# A nanobody against PTS sugar transporter subunit IIA

The surface this nanobody covers on PTS sugar transporter subunit IIA, from Erysipelotrichales, combines short helices, loops and strands, with hydrophobic side chains lying among polar and acidic ones. Nothing here is measured in a lab: the structures are modelled, and each effect is judged from the predicted interface.

Target: MFSLFSKETVLYAPVNGKIIRIEDVPDQVFASKMMGEGVGFVNDGNEIYAPCDAKVIMVPSSKHAIGLKTKKGIELLIHIGLDTVNLNGEGFQVHVKENDSVKRGQLLISYDKHLMEKKKINLITPLVITNSSEYIIEKLVEESQIGINDKVLIVK

Starting nanobody: DVQLVESGGGLVQAGGSLGLSCAASGTIISYSIMGWYRQAPGKQREMVATSNNKGKTDYADSAKGRFTISRDNAKNTVYLQMNSLKPEDTAVYYCNYIELVLGVIGYRYWGQGTQVTVSS

Predicted structure:
Amino acid sequence: MFSLFSKETVLYAPVNGKIIRIEDVPDQVFASKMMGEGVGFVNDGNEIYAPCDAKVIMVPSSKHAIGLKTKKGIELLIHIGLDTVNLNGEGFQVHVKENDSVKRGQLLISYDKHLMEKKKINLITPLVITNSSEYIIEKLVEESQIGINDKVLIVK
Amino acid sequence: DVQLVESGGGLVQAGGSLGLSCAASGTIISYSIMGWYRQAPGKQREMVATSNNKGKTDYADSAKGRFTISRDNAKNTVYLQMNSLKPEDTAVYYCNYIELVLGVIGYRYWGQGTQVTVSS
């Protein structure tokens, strides 16, 4: 059956702040795309929002990241700051749990930005599509101010 | 406990080749990101090569075309083949293991390093 159900999936910014290229994230694992295609963010706030409608498939015990899966099967990882697994959950508050369905723009995680800054944590936040080899990724913006109502990626 | 043991370093003349290996224990490398980094005297540690669990590799510009990272999952070992060596490749080479826990970056582990010296 020829189908027009190959509808594009739009990803919105998960933060209010600045978008940067994944290659400019100062972590070689993300910058070399070892985790997949994506973008990085500089968060002006301390909150992480769902970039699309999805199911929460993973929240690590250290609360420094969240994995999402869309109905179409797109797998997303939002990684809050760099090397933040080493905080062992300190300063993070998770507002959802594994297997929750979330709506685009829903609050997922907040964190104590003052604590992170005191500890000199790099808070650049990658958003990657961990199965990006299965899709065509179109980047809609590059190095600009964005908010949670701005489209940043199209996944085809 | 995760342990990484590098071997294969040594003294080699410029233009020569060396093969490094990194044997991992206390974990399995097939679901990890592995890398080789190096640190020359007075310099910061820099990435040389990385490999993920899906066969993607990346290299520093200084290594492209000369160095090859590879894995043997059965031996739980990652390799760095270094060809056309230059004196500026002289450094301690470190194996890096990055834990993936359900697809999320976990802890990072380092080996003790192996010295590579390239004479002119």

Numbering is sequential along each chain, with no antibody scheme applied. Substitutions are always in the binder, and each design is compared with the reference, the best sequence so far.

## The loops around target M34 and M35

Design 1 combines I33V, N52F, G103S and G106F, and their predicted effect is to weaken binding. Binder position 33 loses target V29 and M35, while position 52 trades its hydrogen bond to the target M34 backbone for contact with S32. S103 only grazes the target, but F106 reaches its D27, V29 and F30. The pose shifts, so no single cause can be separated out. The start remains the reference.

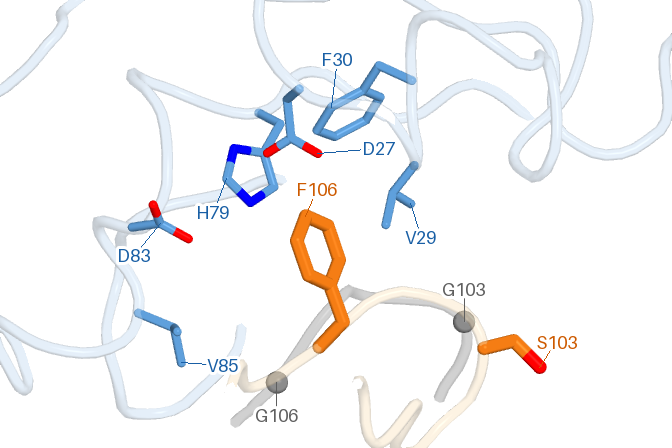
G106F and G103S near target D27, V29, F30, H79, D83 and V85, with old side chains gray, new ones orange and target residues blue. Here and below, any dashes link polar atoms that lie close in one sampled model; only those that persist from model to model count as bonds in the text.

In design 2, D58A may render the binder more potent, according to the prediction. The CDR2 aspartate rests against target S32, whereas alanine just brushes S32 and M34. Perhaps this relieves the cost of partly burying a charge with no partner. D58A is carried forward.

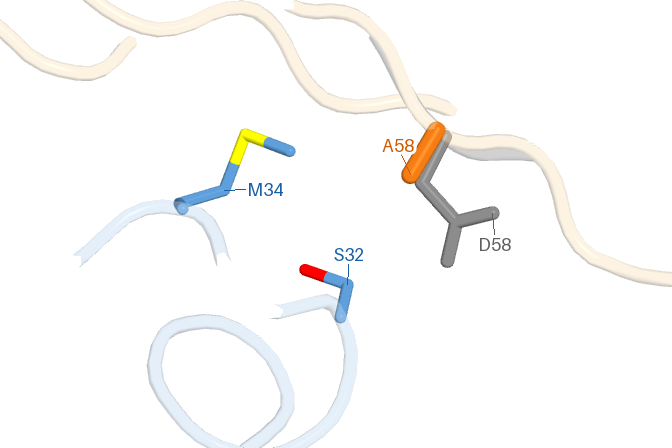
D58A beside target S32 and M34.

With L100V and I105V installed, design 3 is expected to prove a superior binder. Both shortened CDR3 side chains still meet target M35. V105 gives up target V29 but retains F30 and the backbone hydrogen bond to H64, and binder V104 gains target P60. Smaller side chains may let the loop settle more closely. Both substitutions enter the reference.

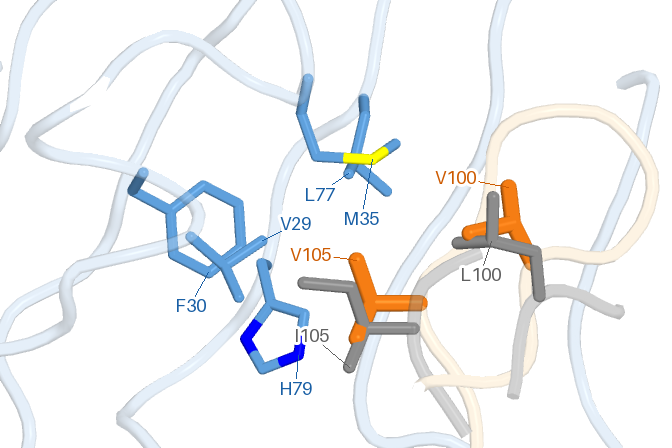
I105V and L100V near target V29, F30, M35, L77 and H79.

## CDR2 and CDR3 toward target T130

Design 4 brings T50S, K54L, T57E and G106N, predicted to weaken binding greatly. Leucine cannot replace the hydrogen bond from binder K54 to the target T130 backbone. Otherwise little changes: S50 still lies against target M34, while E57 and N106 skim M34 and V85, respectively. The contacts do not fully explain so large a drop, and the design is set aside.

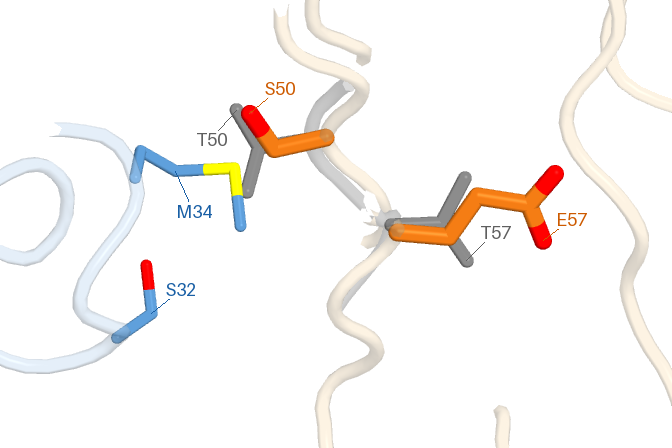
T50S and T57E near target S32 and M34.

K54R, design 5, may leave the binder about equally potent in the model. Arginine keeps the positive charge but exchanges the bond to target T130 for glancing contacts with E75, T130, N131 and E134. That bond therefore seems dispensable. The reference keeps K54.

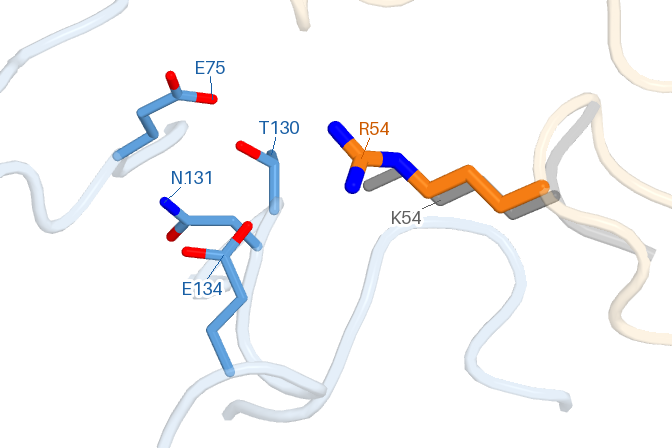
K54R near target E75, T130, N131 and E134.

With I33V, N52S, G103L and V105T, design 6 is expected to be an inferior binder. L103 fills space against target I57, G67, E75, L77 and T130, and T105 hydrogen-bonds to H79. However, T105 loses target F30, V33 loses M35, and S52 lacks the bond to the M34 backbone. The new contacts apparently fail to offset these losses, and none of the changes is kept.

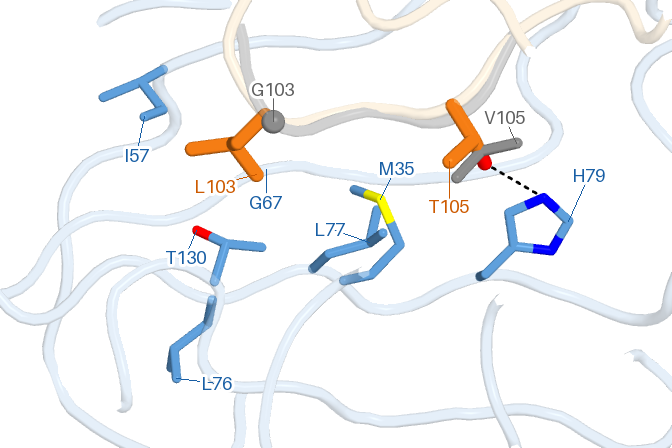
V105T and G103L near target M35, I57, G67, L77, H79 and T130.

Design 7 carries S30K, K54R, L102G and V105I, which together leave predicted binding about as it is. Binder position 30 stays clear of the target. R54 forms a salt bridge with target E75 and retains the T130 bond, G102 gives up most contact with M58, and I105 has the same partners as valine. Gains and losses may cancel, or all may be minor. The reference stands.

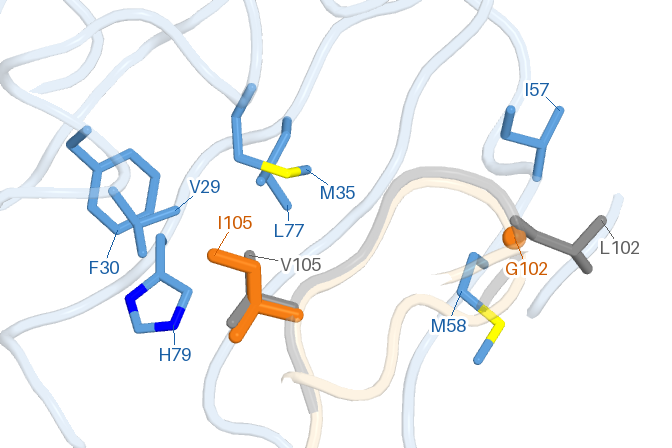
V105I and L102G near target V29, F30, M35, M58, L77 and H79.

## The pocket around target M34

N52F alone, design 8, may render the binder far less potent, the model predicts. Asparagine lies against target M34 and hydrogen-bonds to its backbone. Phenylalanine is bulkier and has no side-chain donor, and with it the model finds no reliable binding arrangement. Designs 1 and 6 also lose this bond, suggesting that it helps anchor CDR2. N52 stays.

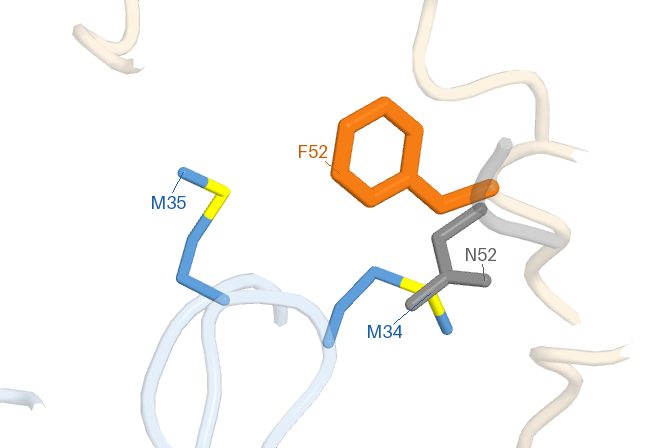
N52F beside target M34 and M35.

With T57L installed, design 9 is expected to be an equivalent binder. Threonine and leucine both merely graze target M34, so the added hydrophobic surface probably has little to cover. The reference is unchanged.

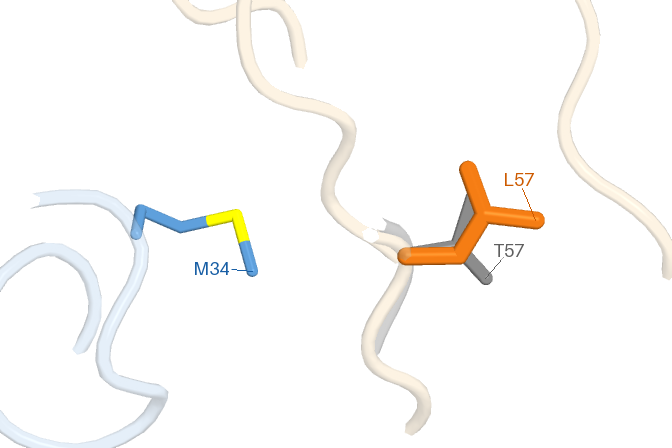
T57L beside target M34.

Design 10 pairs I33P with K56I, and predicted binding weakens sharply. In CDR1, proline meets target V29 in place of M34 and M35. In CDR2, the long lysine chain lies along target K33 and M34, whereas isoleucine scarcely reaches M34. Both changes uncover the same methionine, a plausible cost despite a new hydrogen bond from binder T50 to target S32. Neither is retained.

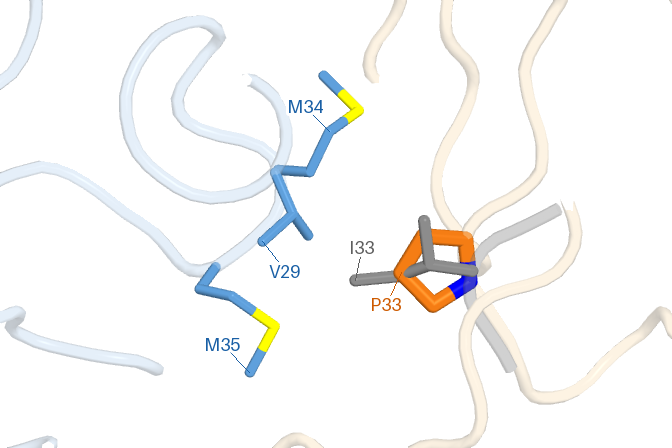
I33P near target V29, M34 and M35.

In design 11, T50I may leave predicted potency about equal. Isoleucine keeps target M34 and adds Q28 and V29, so there is evidently room for it, but the extra contact brings no clear benefit. The reference keeps T50.

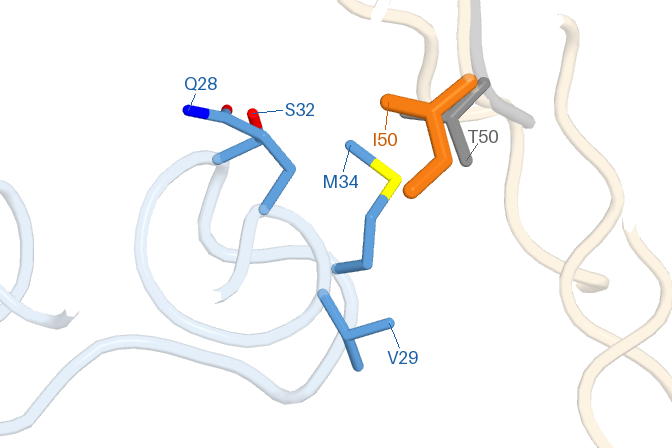
T50I near target Q28, V29, S32 and M34.

## CDR3 from target M58 to V85

With Y31G, K54R, L102G and V104I, design 12 is expected to prove a superior binder. Binder position 31 makes no lasting contact before or after, and R54 and G102 only brush target T130 and M58, respectively. Position 104 keeps target M58 and P60 while exchanging L77 for A65 and I66. A better hydrophobic fit there is plausible, since K54R and L102G also occur in the neutral design 7, but V104I is never isolated. All four are carried forward.

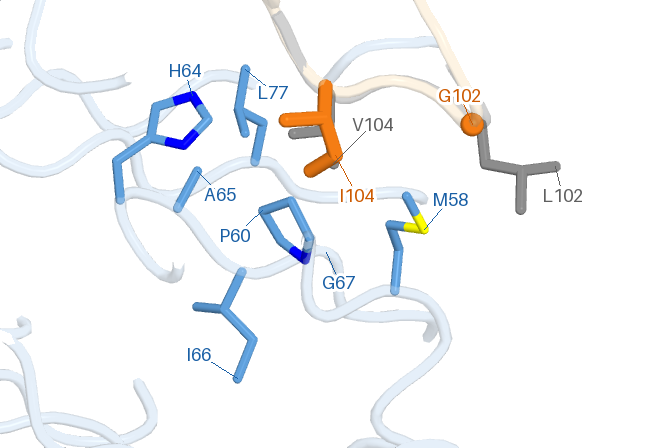
V104I and L102G near target M58, P60, H64, A65, I66, G67 and L77.

Design 13 introduces I33Y, I98L, G102L and I104V, with a large predicted weakening. Y33 contacts target V29, M34 and M35 and bonds to the M34 backbone, but binder T50 loses M34, perhaps through crowding. L98 still meets target V29, L102 regains M58, and V104 loses I66. The blame cannot be divided, and the reference holds.

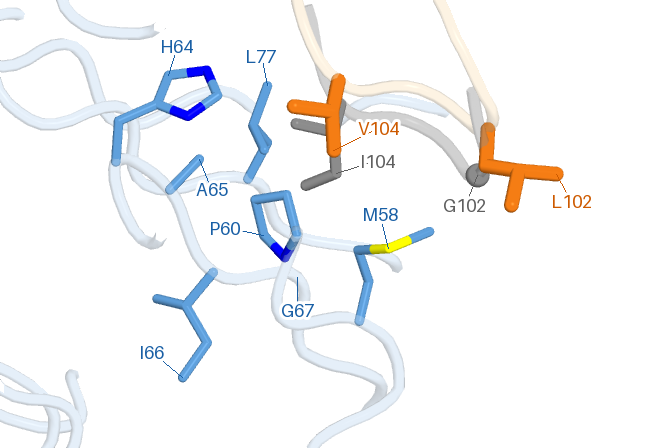
I104V and G102L near target M58, P60, H64, A65, I66, G67 and L77.

G106Y, design 14, may render the binder much less potent in the model. Glycine just skims target V85. Tyrosine presses against target F30 and H79, and binder V105 loses its own contact with H79. Phenylalanine and asparagine here also belong to poorer designs, so the loop may need glycine's small size or backbone freedom. G106 stays.

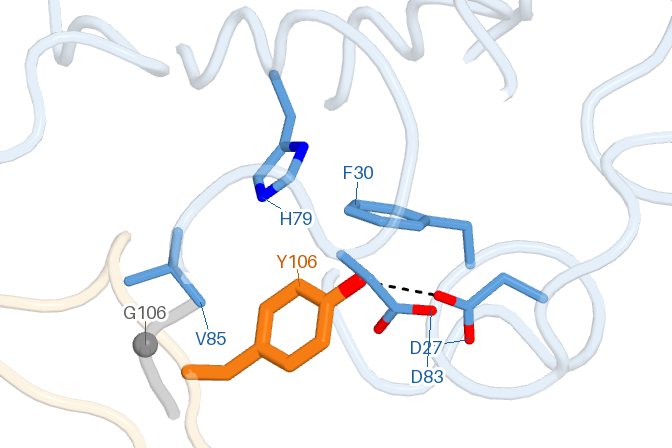
G106Y near target D27, F30, H79, D83 and V85.

With T50Q, K56W, V105W and R108L, design 15 is expected to be a far inferior binder. The model cannot place it reliably, so its contacts are unknown. Tryptophans replace the binder residues that fit against target K33 and M34 and against F30, M35 and H79, while leucine cannot form R108's salt bridges to target D27 and D83. Crowding and lost charge pairing could both contribute. The design is dropped.

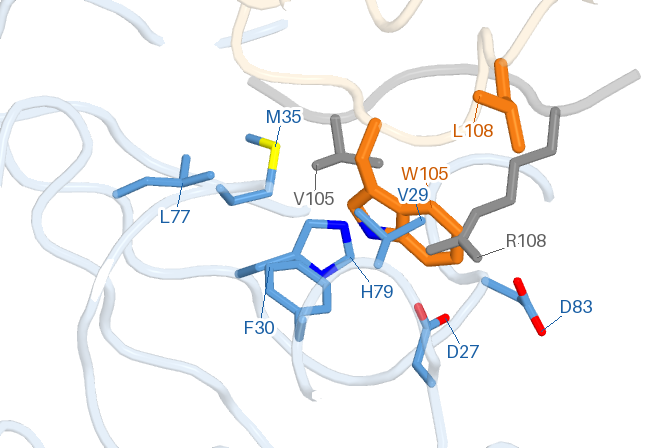
V105W and R108L near target D27, V29, F30, M35, L77, H79 and D83.

Design 16 combines S51K and V101L, predicted to weaken binding. Before and after, binder position 51 only grazes target M34, and position 101 only grazes M58. The contacts offer no explanation, and neither substitution is kept.

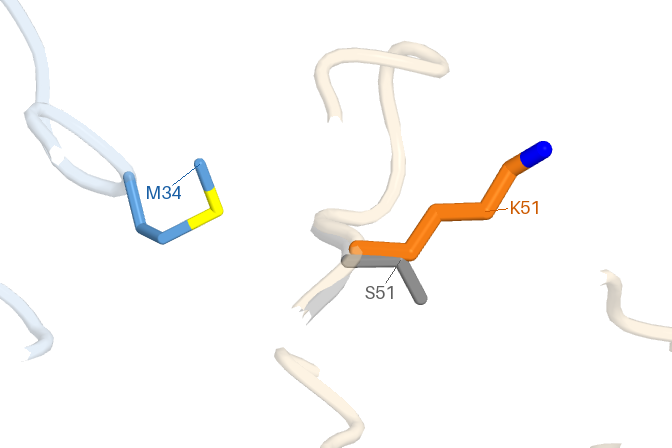
S51K beside target M34.

## The whole interface

The best overall is design 12, which carries Y31G, K54R, D58A, L100V, L102G, V104I and I105V. Its interface is confidently modelled, and its predicted binding is far better than that of the start.

Final nanobody: DVQLVESGGGLVQAGGSLGLSCAASGTIISGSIMGWYRQAPGKQREMVATSNNRGKTAYADSAKGRFTISRDNAKNTVYLQMNSLKPEDTAVYYCNYIEVVGGIVGYRYWGQGTQVTVSS

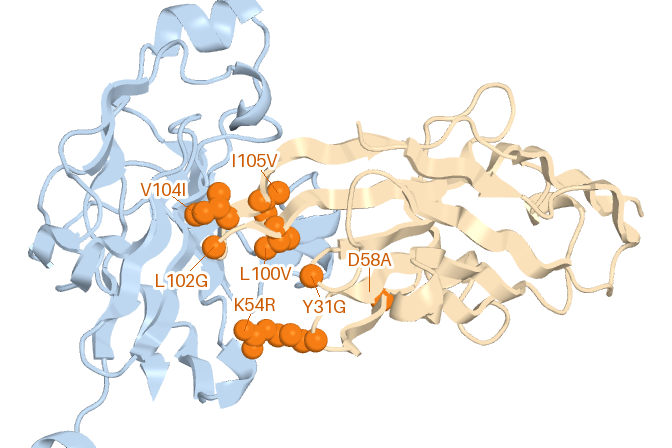
The final complex, with the target pale blue, the binder pale orange and side chains that differ from the start as orange spheres.

The predictions favor enclosing target M34 with binder I33, T50, N52 and K56, keeping asparagine at 52 for its backbone hydrogen bond. In CDR3 they favor modest aliphatic side chains: I98 against target V29, V100 against M35, I104 across M58, P60, A65 and I66, and V105 against F30, M35 and H79, with its backbone bonded to H64. Polar anchors complete the modelled interface, with binder Y107 bonded to target N88 and R108 paired with D27 and D83.

They also favor alanine over aspartate at binder position 58 and glycine at 106, while tolerating arginine at 54, isoleucine at 50 and leucine at 57. The clearest things to avoid are aromatic rings at 52 and 106. Replacing I33, K56 or R108 also looks risky, though the evidence comes only from combined substitutions. On this surface, the predictions reward side chains that fit without disturbing their neighbors more than they reward added contact.